Side-chain recognition of ribosomal protein bS20c by a minibinder

The target is small ribosomal subunit protein bS20c from the PX clade.

Target sequence: MANTKSSKKRIKTNKRNRIQNNSYKSLIKSHEKKHLSLIKSSSEQTSKGDEETSNSQALLRASFSSVVSQIDKAVKKNIIHKNTAIRKKTNLFKKTFPTVN

Starting sequence of the 93-residue minibinder: MSEKEKVKYLEKFFIKANMMIGFFEEFKDEDIDKELIKDLIEAIREYMEQLKYSEKILKKLRKDSPNYKKYAKRLKRIKKRMKKLLKELEEMQ

The predicted pose of the binder on its target:
């Protein structure tokens, strides 16, 4: 059986890393879900007026910045690869700030 | 479109474009795969089309408005930055 200090330390470190990774991934999913709901709500309100549209944009910017921050934290902790993060942020950006024809 | 609506549209575009440029400029020095580069280029091109529409909106703004000169300068700067970013990403393909 693995009963060396090195083997026991590796097993404990791997469990802590797995728990931390899942926590960061869950946080990202939670922030993304909240943000996508805000996009949907904001879209339904765009017909109401200029002042409500301005407030919705401020809320969208703040929410977007919060999701980006969580994704960046996960990159710093090596939870997700930077290319995965860039892809997530790019897709989120396109949904948050769609082009107008 | 009212003068107020034109101003609001342009201000929204400035915020989105500056955020997009800032995000994508961070990525150009990274070792990113070719499919992701292709996605970034497509996104920038979509914003270049919105810039063209924003230039049309600017032309409909009152020429004696202080906003006209200010927004013309901002659009020119954004256009230059987008073209540079697009060129740099295309060279990475």
């Amino acid at each position: 059986m693995a009963n060396t200090k090195s083997s026991k330390k590796r097993i404990k470190t791997n469990k802590r890393n797995r728990i931390q990774n899942n926590s960061y991934k869950s946080l990202i999913k939670s922030h993304e879900k909240k943000h996508l709901s805000l996009i949907k709500s904001s879209s339904e309100q765009t017909s109401k007026g200029d002042e409500e549209t301005s407030n919705s944009q401020a809320l969208l910017r703040a929410s977007f910045s919060s999701v980006v921050s969580q994704i960046d934290k996960a990159v710093k902790k090596n939870i997700i690869h930077k290319n995965t993060a860039i892809r997530k942020k790019t897709n989120l950006f396109k949904k948050t700030f769609p082009t107008v024809n | 479109m009212s003068e107020k609506e034109k101003v609001k549209y342009l201000e929204k575009f400035f915020i989105k474009a500056n955020m997009m440029i800032g995000f994508f400029e961070e990525f150009k020095d990274e070792d990113i795969d070719k499919e992701l580069i292709k996605d970034l280029i497509e996104a920038i091109r979509e914003y270049m089309e919105q810039l063209k529409y924003s230039e049309k909106i600017l032309k409909k703004l009152r020429k004696d408005s202080p906003n006209y000169k200010k927004y013309a300068k901002r659009l020119k700067r954004i256009k230059k930055r987008m073209k540079k970013l697009l060129k740099e990403l295309e060279e990475m393909q």

All structures here are computed, and the effects on binding are estimates that no experiment has tested.

The first variant combines I15P and M20R in the binder's first helix, where I15 lies against target R61 and M20 against target F93. It is predicted to bind far worse and is dropped. No reliable bound arrangement emerges. Proline may disrupt the helix, and arginine brings charge to an aromatic contact, but the two effects cannot be separated.

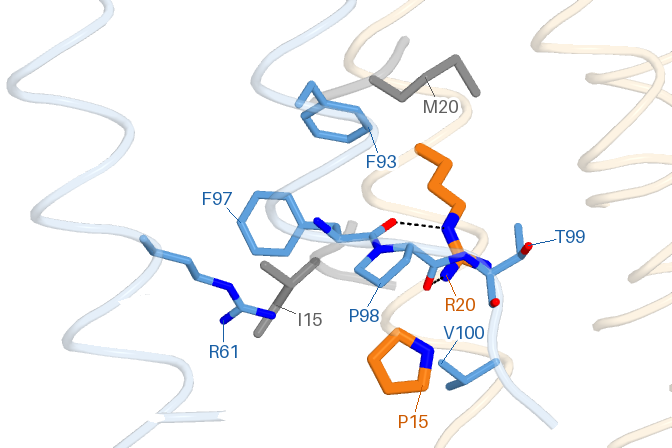
I15P and M20R, with old side chains in gray, new ones in orange and target residues, including R61, F93 and F97, in blue. Here and below, any dashes link polar atoms that lie close in one sampled model; only those that persist from model to model count as bonds in the text.

Q50H alters a glutamine in the binder's second helix that touches target T99. The variant ranks about level with the parent sequence, the best design so far, and is not kept. Histidine still meets T99, apparently adding little, while binder I15 loses contact with target R61 and binder M19 with target F64.

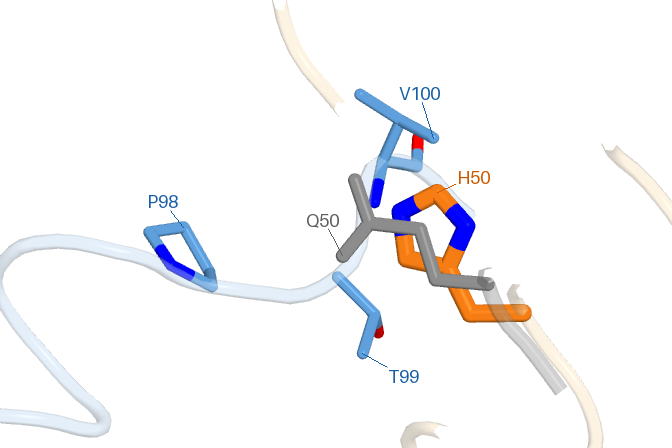
Q50H beside target P98, T99 and V100.

M19N replaces a first-helix methionine nestled among target R61, F64, F93 and F97. By the model, this variant is far less likely to bind, so methionine stays. The complex becomes uncertain, plausibly because a short, polar amide cannot reach across the aromatic patch as a long, flexible side chain can.

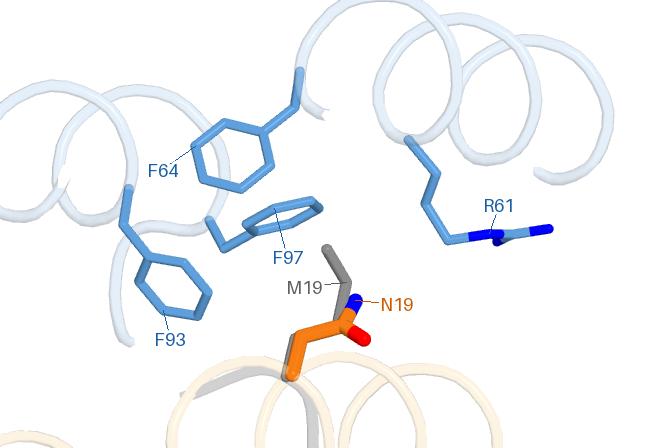
M19N, superimposed on the parent complex, with target R61, F64, F93 and F97.

One helical turn away, I15F exchanges the isoleucine touching target R61 for phenylalanine. The substitution is predicted to be helpful and enters the parent sequence. The ring keeps R61 and also reaches target Q57 and F97, although binder M19 loses target F64. A broader side chain probably covers more of the edge of the aromatic patch.

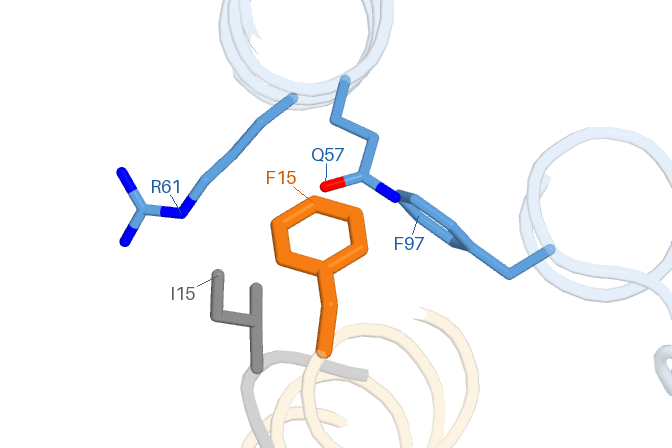
I15F with target Q57, R61 and F97.

F27Q and I32R come together. Binder F27, in the first helix, rests on target I86 and K89, while I32, in the following loop, only grazes target N83 and I86. The pair ranks lower and is discarded. With no dependable complex to inspect, either the lost ring or the added positive charge near a basic surface could be responsible.

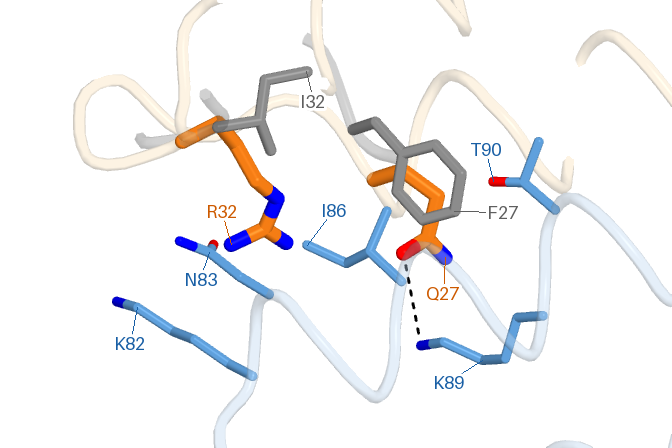
F27Q and I32R near target K82, N83, I86 and K89.

In the second helix, L36Q changes a leucine that lies against target I86 and R87. Predicted binding is much worse, and leucine is retained. The model finds no convincing placement for the binder. A polar amide is probably a poor partner for isoleucine and the hydrocarbon portion of arginine.

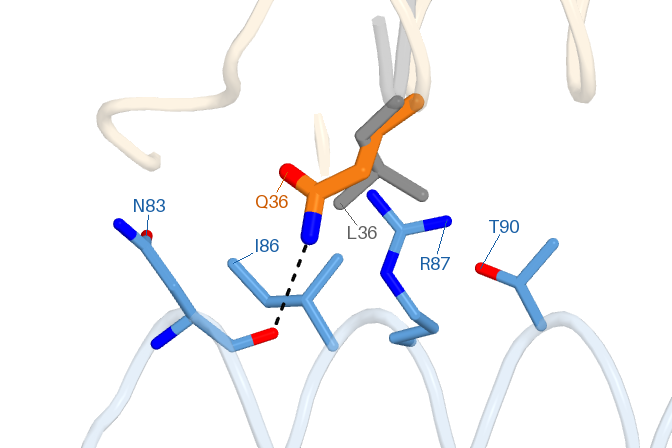
L36Q with target N83, I86, R87 and T90.

M20I puts isoleucine in place of the first-helix methionine that touches target F93. It ranks far lower and is set aside. The binding geometry is unresolved even though the residue remains hydrophobic, which suggests that shape matters: isoleucine branches close to the backbone and lacks methionine's flexible reach.

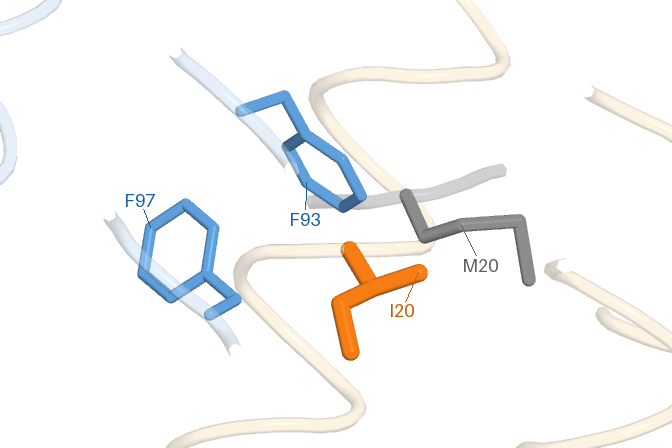
M20I beside target F93 and F97.

E35D shortens an acidic second-helix residue that has no consistent contact with the target. This variant is predicted to bind better and becomes the parent sequence. D35 forms a salt bridge with target R87, and the backbone of binder D31 gains a hydrogen bond to target N83. Since the charge is unchanged, the benefit probably comes from where the carboxylate is held.

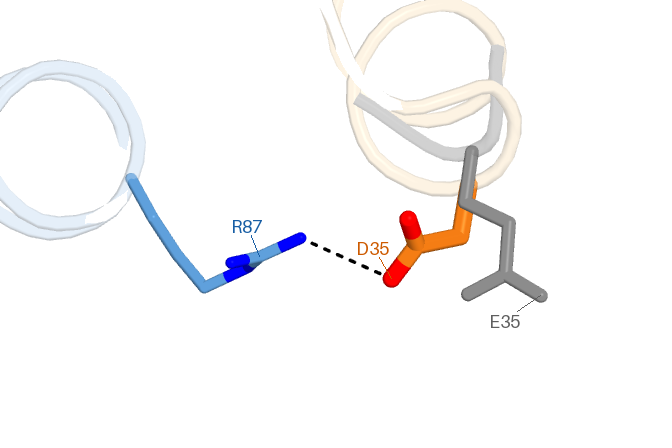
E35D and target R87.

F27E places an acid where the binder's ring meets target I86 and K89. The substitution is predicted to be harmless, but is not adopted. Glutamate lies along K89 and forms a salt bridge with it, which may offset several costs: the I86 contact disappears, the like charge of target D72 is close, and binder E30 loses its salt bridge to target K82.

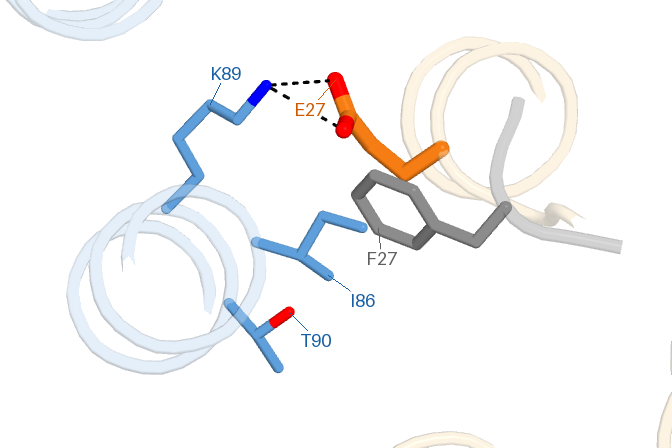
F27E with target I86, K89 and T90.

F23V reduces a first-helix residue that contacts target F64, K89, T90 and F93. The model makes binding far less likely, and the parent sequence stands. No trustworthy complex results. Valine is probably too short to reach the target's rings, and its branching is also less favorable in a helix.

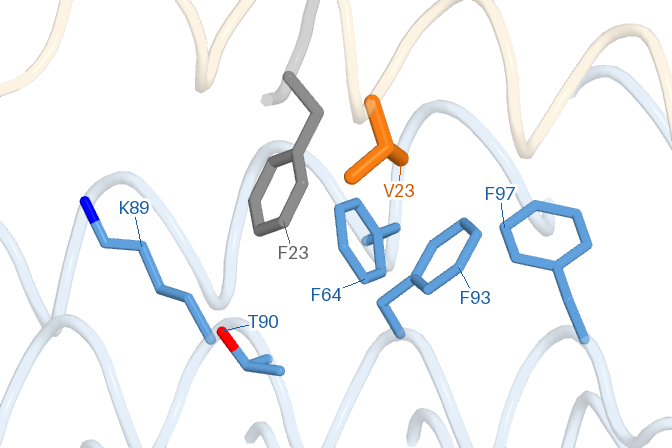
F23V among target F64, K89, T90 and F93.

K16A and F24P both fall in the first helix. Binder K16 leans on target F97 and hydrogen-bonds to the backbone of target P98, whereas F24 has no persistent contact in this parent sequence. Together they are predicted to be very harmful, and neither is kept. The binder has no well-defined position, which could reflect the loss of lysine's contacts, distortion of the helix by proline, or both.

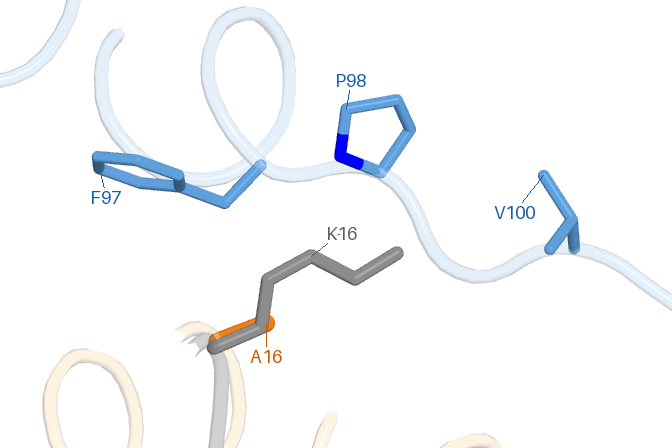
K16A, superimposed on the parent complex, with target F97, P98 and V100.

I32D introduces an acid at the loop position that brushes target N83 and I86. The variant ranks far lower and is rejected. It yields no credible complex, and such light contacts hardly explain so large an effect. One possibility is that a nonpolar residue here helps shape the loop.

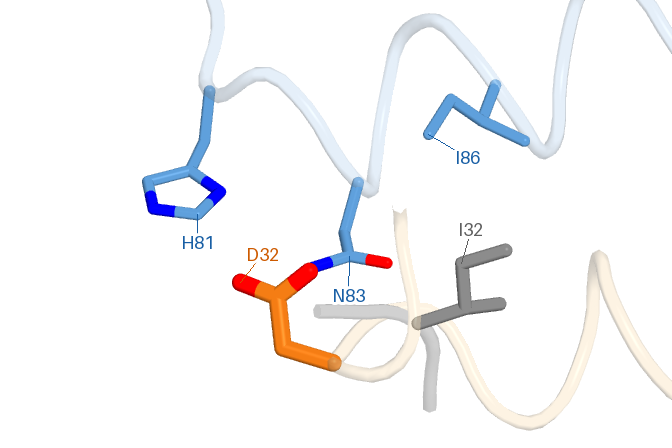
I32D, overlaid on the parent complex, near target H81, N83 and I86.

Early in the first helix, K8S replaces a lysine in marginal contact with target S47 and T53. Predicted binding is essentially unchanged, and lysine stays. Serine makes no lasting contact, suggesting that this peripheral position contributes little.

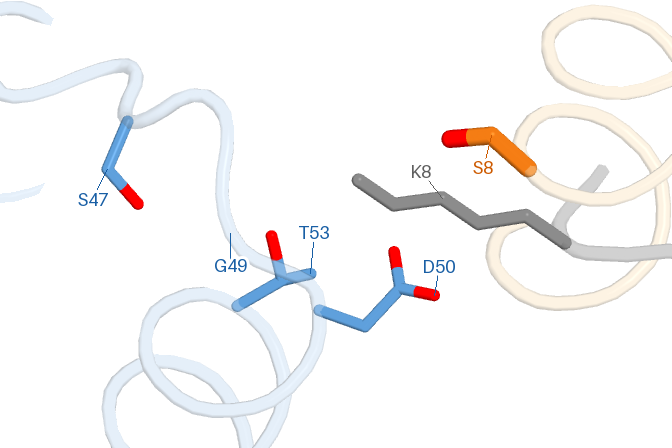
K8S near target S47, G49, D50 and T53.

Q50D changes the second-helix glutamine, which now only skims T99, V100 and N101 at the end of the target chain. By the model, the variant is more likely to bind, and it is carried forward. Binder D50 settles against T99 and V100 and hydrogen-bonds to the V100 backbone. Elsewhere, binder F24 gains target F93 and binder I32 gains target I86, while binder D31 loses its hydrogen bond to target N83. The short carboxylate may help secure the target's tail by accepting a bond from a backbone NH.

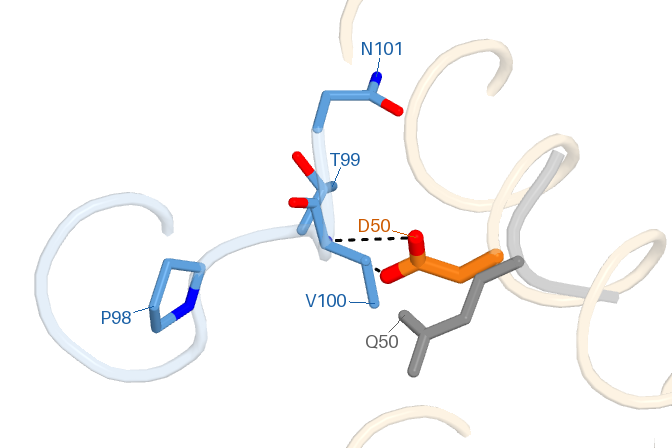
Q50D beside target P98, T99, V100 and N101.

M19K and F23L alter neighboring turns of the first helix. Binder M19 touches target R61, F93 and F97, and binder F23 touches target F64, K89, T90 and F93. The pair ranks higher, and both join the parent sequence. K19 and L23 each meet target F64 and F93, and binder E30 gains target I86. Binder F15, F24 and I32 lose their contacts with target Q57, F93 and I86, respectively. Lysine's long hydrocarbon stem may serve as methionine's does, and leucine may supply the reach that valine lacks. The contacts do not clearly explain the gain, however, and neither substitution can be credited alone.

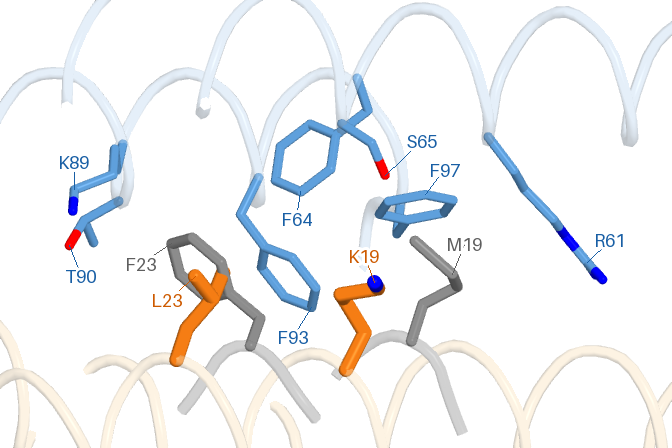
M19K and F23L with target residues including R61, F64, F93 and F97.

The next variant pairs I32L with D50E. Binder I32 lightly touches target N83 and I86, and binder D50 holds target T99 and V100. The ranking barely moves, so the parent sequence is unchanged. L32 rests on I86, while E50 keeps T99 and the backbone hydrogen bond but no longer packs against V100. Both conservative changes appear tolerated, though opposing effects could cancel.

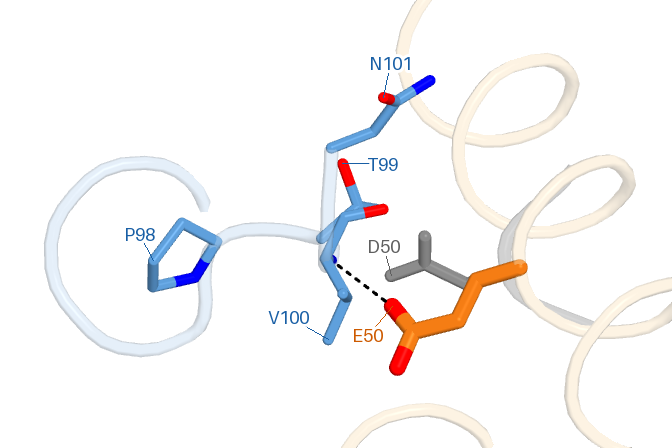
D50E beside target P98, T99, V100 and N101.

I32L is then combined with L40R, joining the same loop substitution to replacement of a second-helix leucine that sits on target T90. This variant is predicted to bind far worse and is dropped. No reliable interface is obtained. Because I32L is tolerated alongside D50E, suspicion falls on the long, charged arginine at a packing position, although L40R is not examined alone.

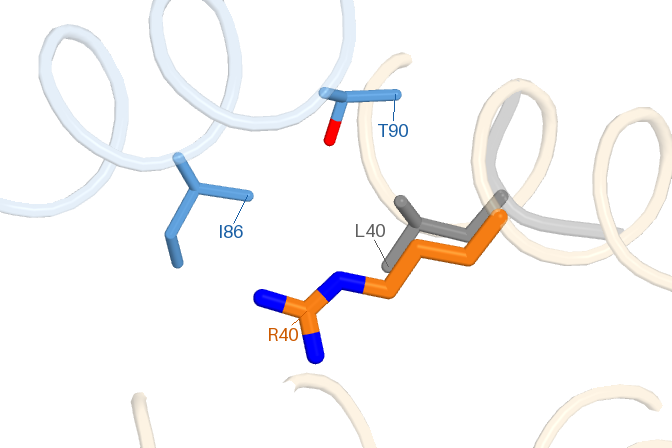
L40R, superimposed on the parent complex, with target I86 and T90.

L36I moves the branch point of the second-helix residue that now contacts target N83, I86 and R87. The model treats it as neutral, and leucine remains. Isoleucine keeps N83 and R87 but loses I86; binder K8 gains target T53, and binder D33 loses a backbone hydrogen bond to N83. Set beside L36Q, this suggests that nonpolar character matters more here than exact shape.

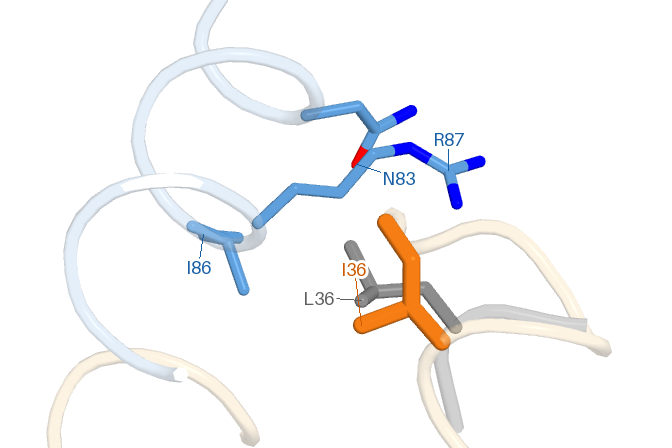
L36I with target N83, I86 and R87.

F27L substitutes an aliphatic side chain for the first-helix ring on target I86 and K89. It is predicted to be strongly harmful, and phenylalanine is kept. The bound arrangement is left uncertain. Leucine may offer neither the ring's broad surface nor glutamate's compensating salt bridge, although F27E is assessed in an earlier parent sequence.

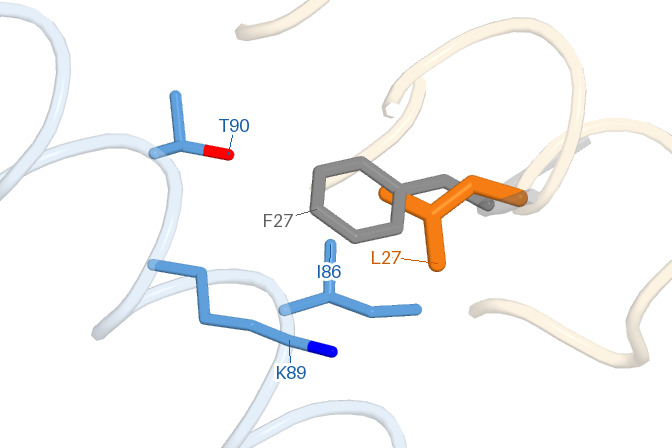
F27L, overlaid on the parent complex, with target I86, K89 and T90.

The best design overall carries I15F, M19K, F23L, E35D and Q50D. It ranks far higher than the starting design, and its interface is predicted with confidence.

Final sequence: MSEKEKVKYLEKFFFKANKMIGLFEEFKDEDIDKDLIKDLIEAIREYMEDLKYSEKILKKLRKDSPNYKKYAKRLKRIKKRMKKLLKELEEMQ

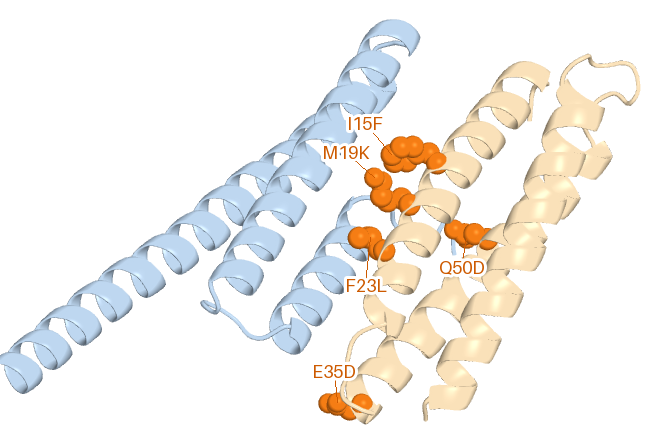
The final complex, with the target in pale blue, the binder in pale orange and the side chains that differ from the start as orange spheres.

The predictions favor a binder whose first helix covers the target's F64, F93 and F97 with side chains of sufficient reach: an aromatic ring at position 15, a long residue at 19, methionine at 20, and leucine or phenylalanine at 23, with lysine at 19 and leucine at 23 favored as a pair. Binder K16 and Y47 add modeled hydrogen bonds to the nearby target backbone, though their individual contributions are unknown. Along target I86, K89 and T90, the preferred partners are phenylalanine at 27, where glutamate is also tolerated, and nonpolar residues at 32, 36 and probably 40. Acidic residues are favored where they have a specific partner, with aspartate at 35 facing target R87 and a carboxylate at 50 meeting the backbone of target V100.

The predictions argue against short side chains at binder positions 19 and 23, isoleucine at 20, leucine at 27, aspartate at 32 and glutamine at 36. Proline in the first helix and arginine at 20, 32 or 40 also look unfavorable, although that evidence comes only from paired substitutions.